# Minibinder variants against a Bacillota macro domain-containing protein

The target was a macro domain-containing protein from Bacillota.

Target sequence: MTQIIYLKGDATNPIAKGNKIIAHICNDAGGWGKGFVLAISRKWKQPEKEYRKWYRDKNNFKLGEVQLVPVLNYISVCNMIGQKGTKTGSKGAPIRYEAVESCLEKLAEIAKEQQASIHMPRIGCGLAGGKWELIEPIIRKTLTVKGVAVYIYDFD

Starting binder sequence: NPRLQRILTLMSQIIMKFEKRGAAEKDIQKLKNYLEKYVDEYEKPNPDKALMKKIALDHAKHARKVGTPPDILKLIKEVEKLANQ

Predicted structure:
Amino acid sequence: MTQIIYLKGDATNPIAKGNKIIAHICNDAGGWGKGFVLAISRKWKQPEKEYRKWYRDKNNFKLGEVQLVPVLNYISVCNMIGQKGTKTGSKGAPIRYEAVESCLEKLAEIAKEQQASIHMPRIGCGLAGGKWELIEPIIRKTLTVKGVAVYIYDFD
Amino acid sequence: NPRLQRILTLMSQIIMKFEKRGAAEKDIQKLKNYLEKYVDEYEKPNPDKALMKKIALDHAKHARKVGTPPDILKLIKEVEKLANQ
């Protein structure tokens, strides 16, 4: 079992040694235009490129699925489809907590296989409309209970 | 354990503020090295708390040498206070 480590900083510039996976929530509508994804694209173009290809190909592109995109020798970006659309609608905020849990379960297996630490912003809490008090227990249940190291970055 | 986590968060915040102010890369890297050493020890099953205290105070000492604008000085003082508890 590990502890969640909270830092001030930019998750696209992660700390710690060894293999690192930067994880974040994507929508299921092919959008890549607001929020943390812009910080990713300012550093590396490949995660956006692979996400758009994944959306075009529709090969297992749905809530609860993940895509791992290498960007440096020791750093990958994990695109996690955890929200429905991009806007609040009649069924509430875009966040889908069950999908986030499924994504993080898959991420846990990747992280264990690669012996990688996980680096995230406060996923799901921006435009997706999620609440950290609901997301954090999912992170613990899926990642830290299984011994995966997790770093959460607050920018500001 | 909340005290140790708070120190870690403050150390990272000091680094971020110096980066935004354009502090020298060498100074930023030295502060980052202290933070990484603190995190490495913090993650151990049985952390050496005396070593963590020394690392936190060394980080604060170097931060003061880099500069003490009011917002950063406040954070440095909080690190020192918590480390000495």

All structures and outcomes below were computed predictions, not experimental measurements.

## Round 1: Q5I

Q5I replaced a glutamine on binder helix 1 that hydrogen-bonded to the backbone of target Y6. The predicted effect on binding was strongly unfavorable. No reliable pose emerged, suggesting that a branched, nonpolar side chain suited this exposed target strand poorly.

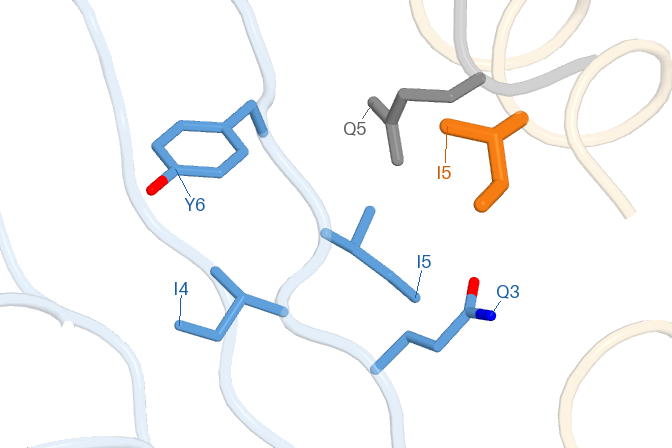
Q5I near target Q3, I4, I5 and Y6, with the old side chain gray, the new one orange and target residues blue. Dashes in these pictures mark polar contacts in a single prediction; the text goes by what most predictions agree on, which may be fewer bonds.

## Round 2: S12E

S12E changed a helix 1 serine that lay against target L7 and hydrogen-bonded to the backbone of target K8. With this swap, modelled binding weakened sharply. The binder could not be placed with confidence, perhaps because glutamate was too large to sit so near the strand.

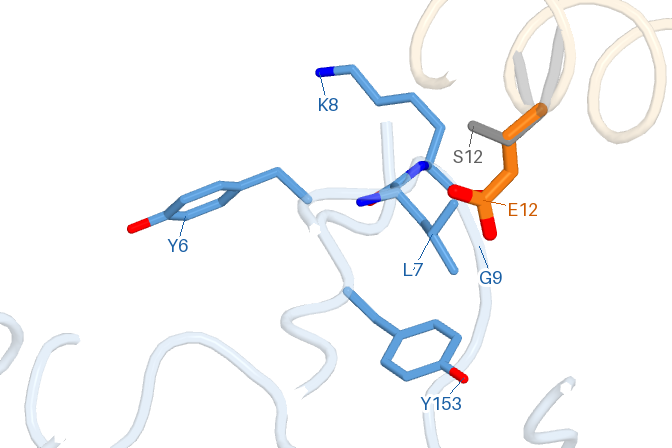
S12E overlaid on the earlier design's pose, with target Y6, L7, K8, G9 and Y153.

## Round 3: V39L

V39L lengthened a helix 2 side chain that rested on target Y151. Under this swap, predicted affinity held about steady, and the starting design remained the current lead. Leucine reached target I5 and I15 as well as Y151, but the wider contact brought no evident benefit.

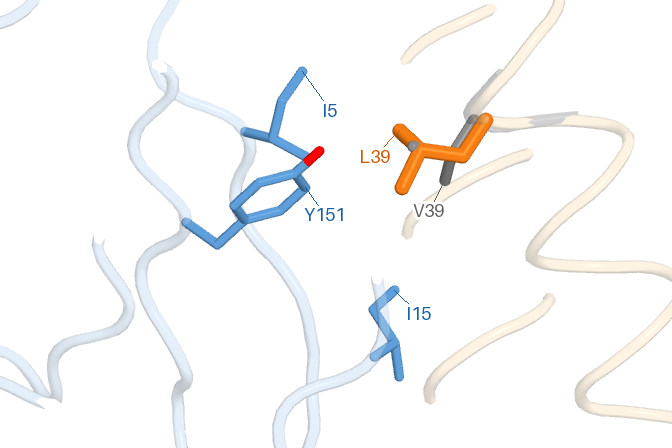
V39L with target I5, I15 and Y151.

## Round 4: M16E

M16E replaced a helix 1 methionine that leaned on target K8 and D156. The computed effect on binding was highly unfavorable. The complex had no dependable pose; glutamate may have offered less nonpolar surface while repelling target D156.

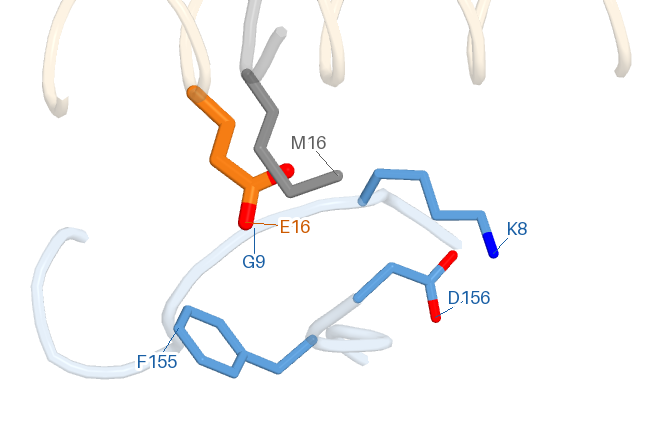
M16E with target K8, G9, F155 and D156.

## Round 5: E43Y

E43Y changed a helix 2 glutamate that touched target I5 and hydrogen-bonded to target Y151. With tyrosine there, predicted binding became much weaker. The binder's placement was uncertain, and the bulky ring probably could not reproduce the carboxylate's hydrogen bond.

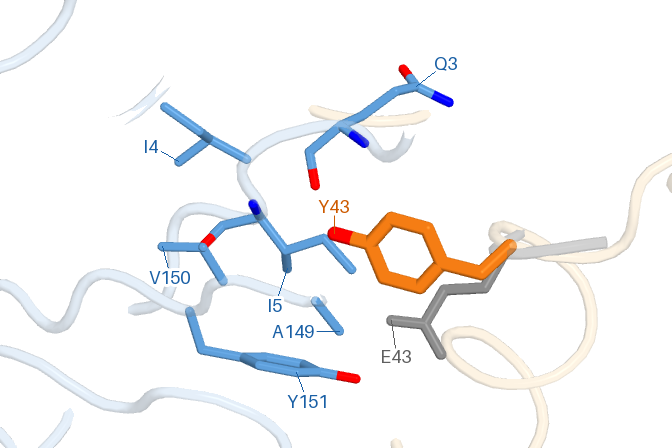
E43Y overlaid on the earlier design's pose, near target Q3, I5, A149 and Y151.

## Round 6: Q13E and E36I

Q13E altered a helix 1 residue lying against target K8, while E36I altered a helix 2 residue with no persistent target contact. Under the pair, predicted affinity went up, and both swaps entered the current lead.

Binder I36 settled against target loop residues I15 and K17. Binder E13 still touched target K8, though near the like-charged D156, and binder L8 lost contact with target L7. The new nonpolar contact was a plausible source of the gain, but neither swap was tested alone.

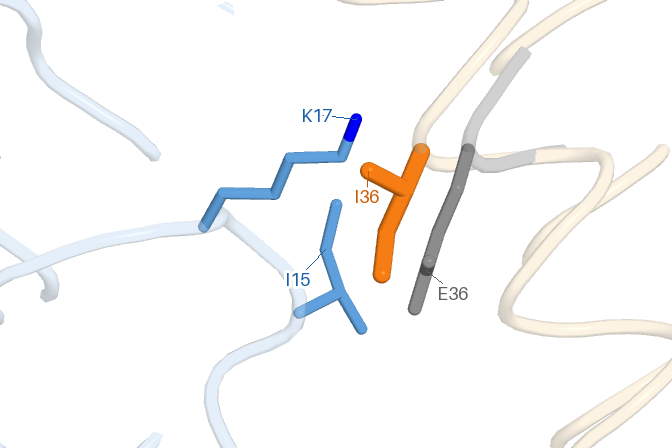
E36I with target I15 and K17.

## Round 7: K20M and E43D

K20M replaced a helix 1 lysine that now rested on target F155, and E43D shortened the helix 2 acid that hydrogen-bonded to target Y151. Their predicted effect on binding was unfavorable, and neither was kept.

Binder M20 had no lasting contact and D43 only grazed target T2 and Q3, although binder Y42 gained contact with target Q3. Aspartate was probably too short to reach Y151, but either swap could have caused the decline.

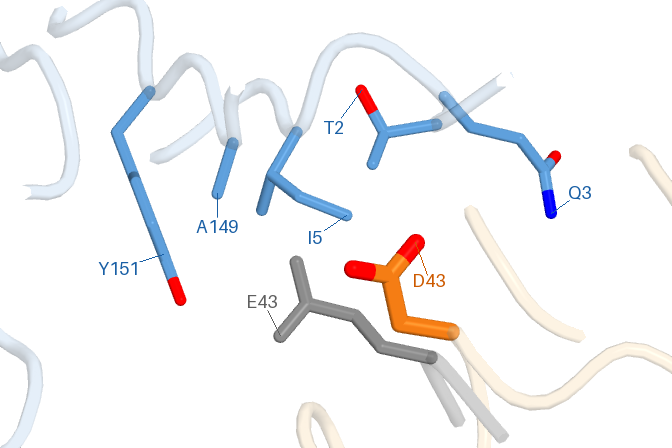
E43D with target T2, Q3, I5, A149 and Y151.

## Round 8: E13R and K32Q

E13R reversed a helix 1 charge beside target K8 and D156, and K32Q neutralized a helix 2 lysine lacking a regular target partner. With both, modelled binding weakened greatly. No trustworthy pose was found. Repulsion between arginine and target K8 was one possible cause, though the swaps' effects could not be separated.

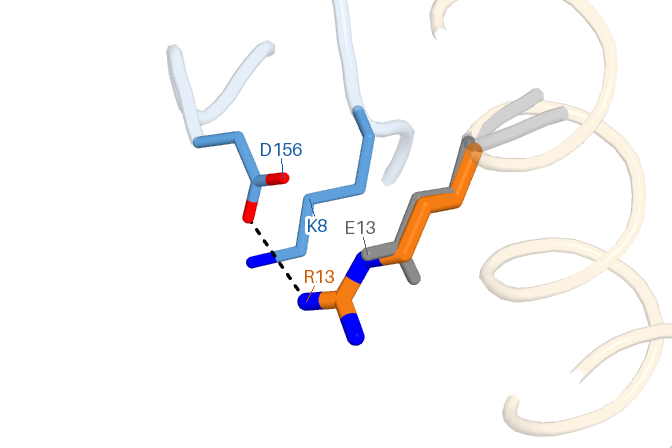
E13R with target K8 and D156.

## Round 9: K32G

K32G removed the same helix 2 side chain, which made no sustained contact with the target. Under this swap, computed affinity went down. Glycine was equally unengaged, and binder L8 regained contact with target L7. The contacts did not explain the loss; glycine may have destabilized the helix.

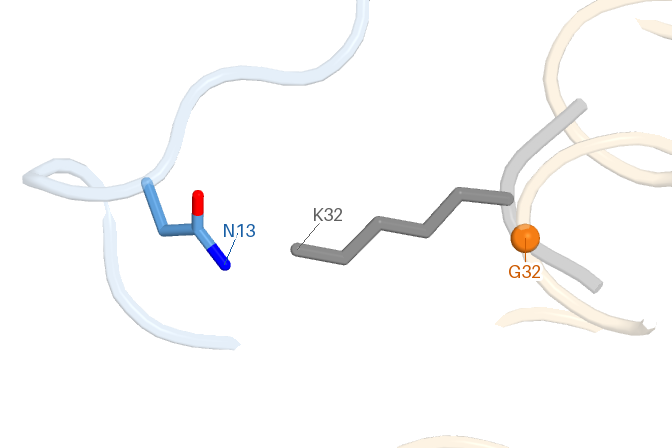
K32G with target N13.

## Round 10: E13I

E13I replaced the helix 1 glutamate that lay on target K8, near D156. The prediction for binding was strongly unfavorable. The pose was unresolved, but the result suggested that a polar or acidic partner for target K8 mattered more than relieving repulsion from D156.

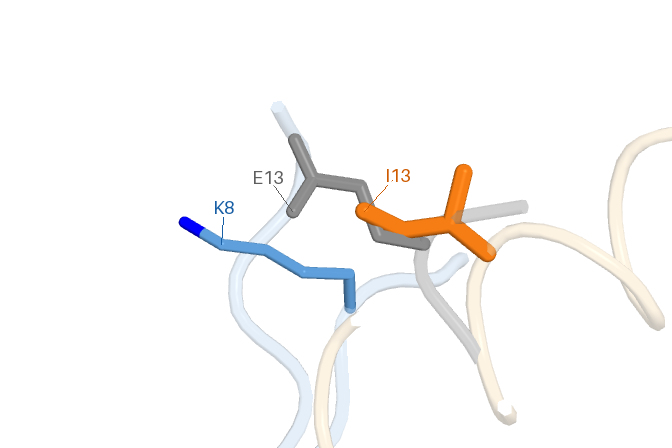
E13I with target K8.

## Round 11: T9K

T9K changed a helix 1 threonine that hydrogen-bonded to the backbone of target Y6. With lysine there, predicted binding weakened. The new side chain lay against target K8 and lacked the backbone bond, so the swap apparently traded a useful polar contact for neighboring positive charges.

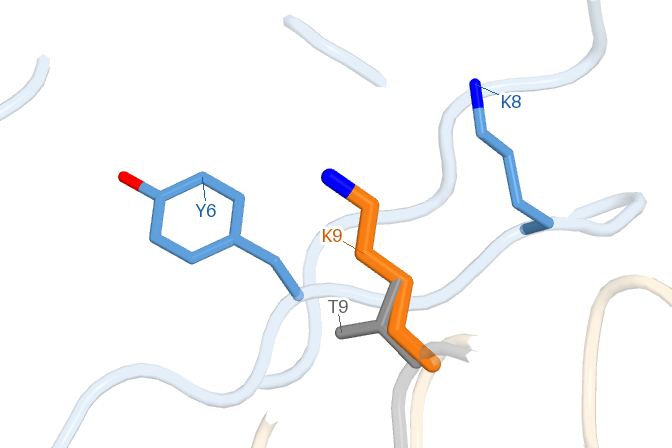
T9K with target Y6 and K8.

## Round 12: E13Q and M16D

On helix 1, E13Q restored the original glutamine beside target K8, and M16D replaced the methionine spanning target K8, G9 and D156. Under these swaps, expected affinity fell steeply. No convincing pose remained. M16D was the likelier cause, since glutamine had been tolerated earlier and M16E had fared badly, but it was not isolated.

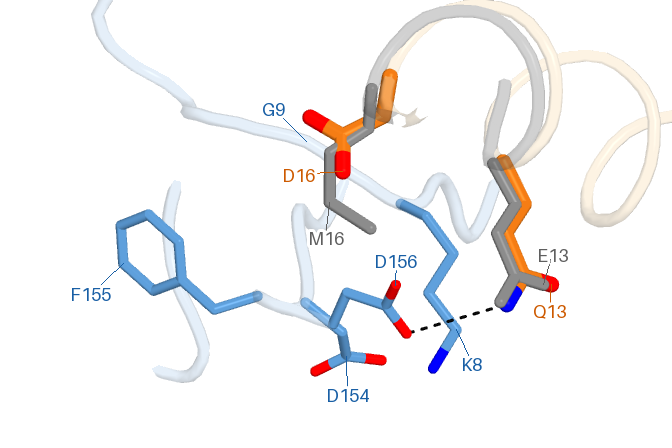
M16D and E13Q with target K8, G9, D154, F155 and D156.

## Round 13: S12Q and E43W

S12Q enlarged the helix 1 serine that touched target L7 and K8 and bonded to the K8 backbone. E43W replaced the helix 2 hydrogen-bond partner of target Y151. Their modelled effect on binding was very unfavorable. The binder could not be positioned reliably, and either larger side chain might have crowded the interface and broken a hydrogen bond.

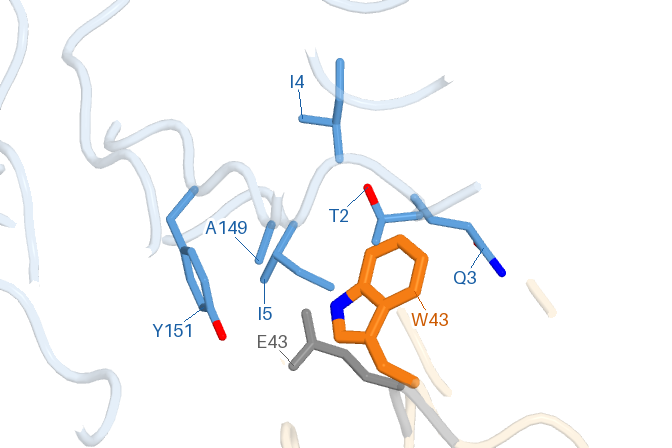
E43W overlaid on the earlier design's pose, near target Q3, I5, A149 and Y151.

## Round 14: L8A

L8A trimmed a helix 1 leucine that rested on target I5. With alanine there, predicted binding improved, and the swap joined the current lead.

Binder A8 only brushed target I5 and L7, but on helix 2, D40 came against target K17 and E43 against target Y151. Removing bulk may have let that helix seat more closely.

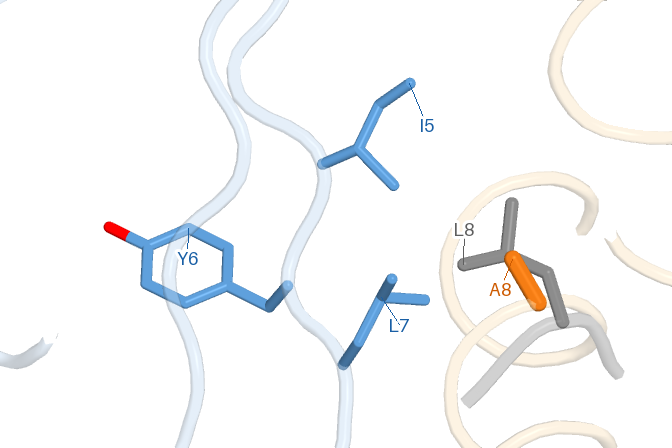
L8A with target I5, Y6 and L7.

## Round 15: H59F

H59F changed a helix 3 histidine with no consistent target contact. Under this swap, computed affinity stayed about level, and it was not carried forward. Phenylalanine found no partner either, as expected for a position away from the interface.

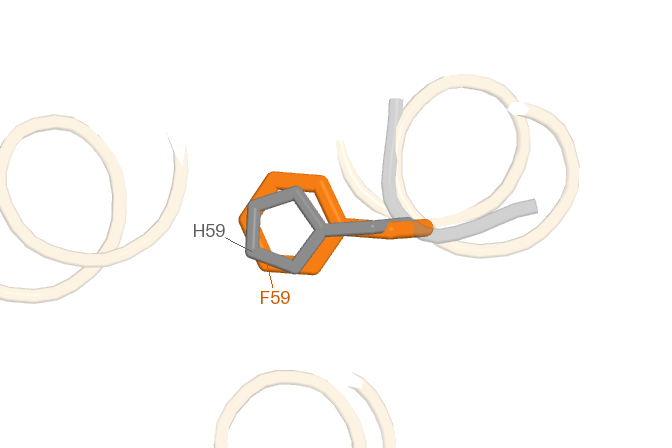
H59F, with no target residue near enough to draw.

## Round 16: K37D

K37D reversed the charge of a helix 2 lysine that had no stable contact with the target. The predicted effect on binding was favorable, and the variant became the current lead. Binder D37 formed a salt bridge with target K17, so the gain probably came from giving that loop lysine an opposite charge to pair with.

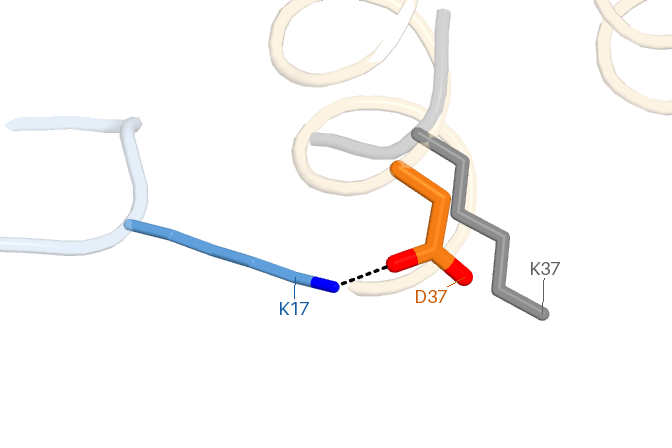
K37D with target K17.

## Round 17: Q5R

Q5R replaced the helix 1 glutamine, which by then only skimmed target Q3 and I4. With arginine there, modelled binding improved, and the swap was kept. Binder R5 lay along target Q3 and I5, and binder M16 regained contact with target D156. Unlike isoleucine, arginine offered reach, flexibility and a polar tip, which may have suited this site, although the two were tried in different backgrounds.

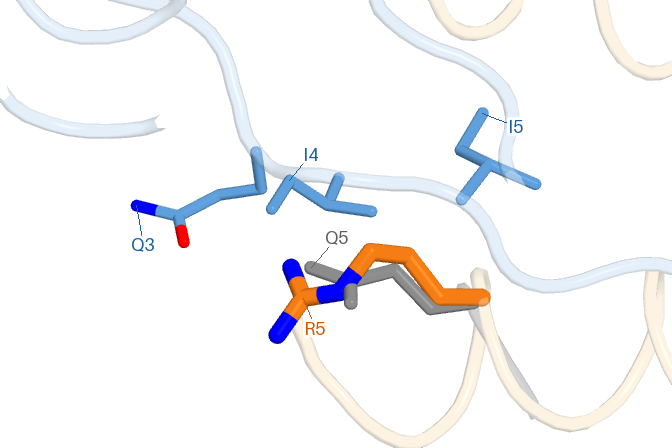
Q5R with target Q3, I4 and I5.

## The best design

The round 17 variant ranked highest, with predicted binding far better than that of the starting design. It carried Q5R, L8A, Q13E, E36I and K37D.

Final binder sequence: NPRLRRIATLMSEIIMKFEKRGAAEKDIQKLKNYLIDYVDEYEKPNPDKALMKKIALDHAKHARKVGTPPDILKLIKEVEKLANQ

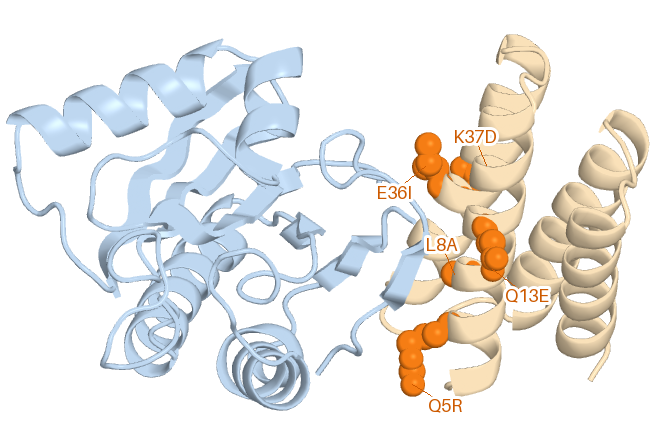
The whole final complex, with the target pale blue, the binder pale orange and side chains that differ from the start as orange spheres.

## What the predictions favored

On binder helix 1, the predictions favored small hydroxyl side chains, T9 and S12, hydrogen-bonded to the target backbone at Y6 and K8. Around them, they preferred a long, polar-tipped residue at position 5, a small one at 8, glutamate or glutamine at 13 beside target K8, and methionine at 16 against target K8 and D156.

On helix 2, the best model placed nonpolar L35 and I36 against target I15, V39 against target Y151, and Y42 against target I5. Acidic D37 and D40 paired with target K17, while E43 had the length to hydrogen-bond to target Y151.

The predictions disfavored isoleucine at binder position 5 or 13, lysine at 9, glutamate at 12 or 16, glycine at 32 and tyrosine at 43. Paired swaps also cautioned, less conclusively, against glutamine at 12, arginine at 13, aspartate at 16, methionine at 20, and aspartate or tryptophan at 43.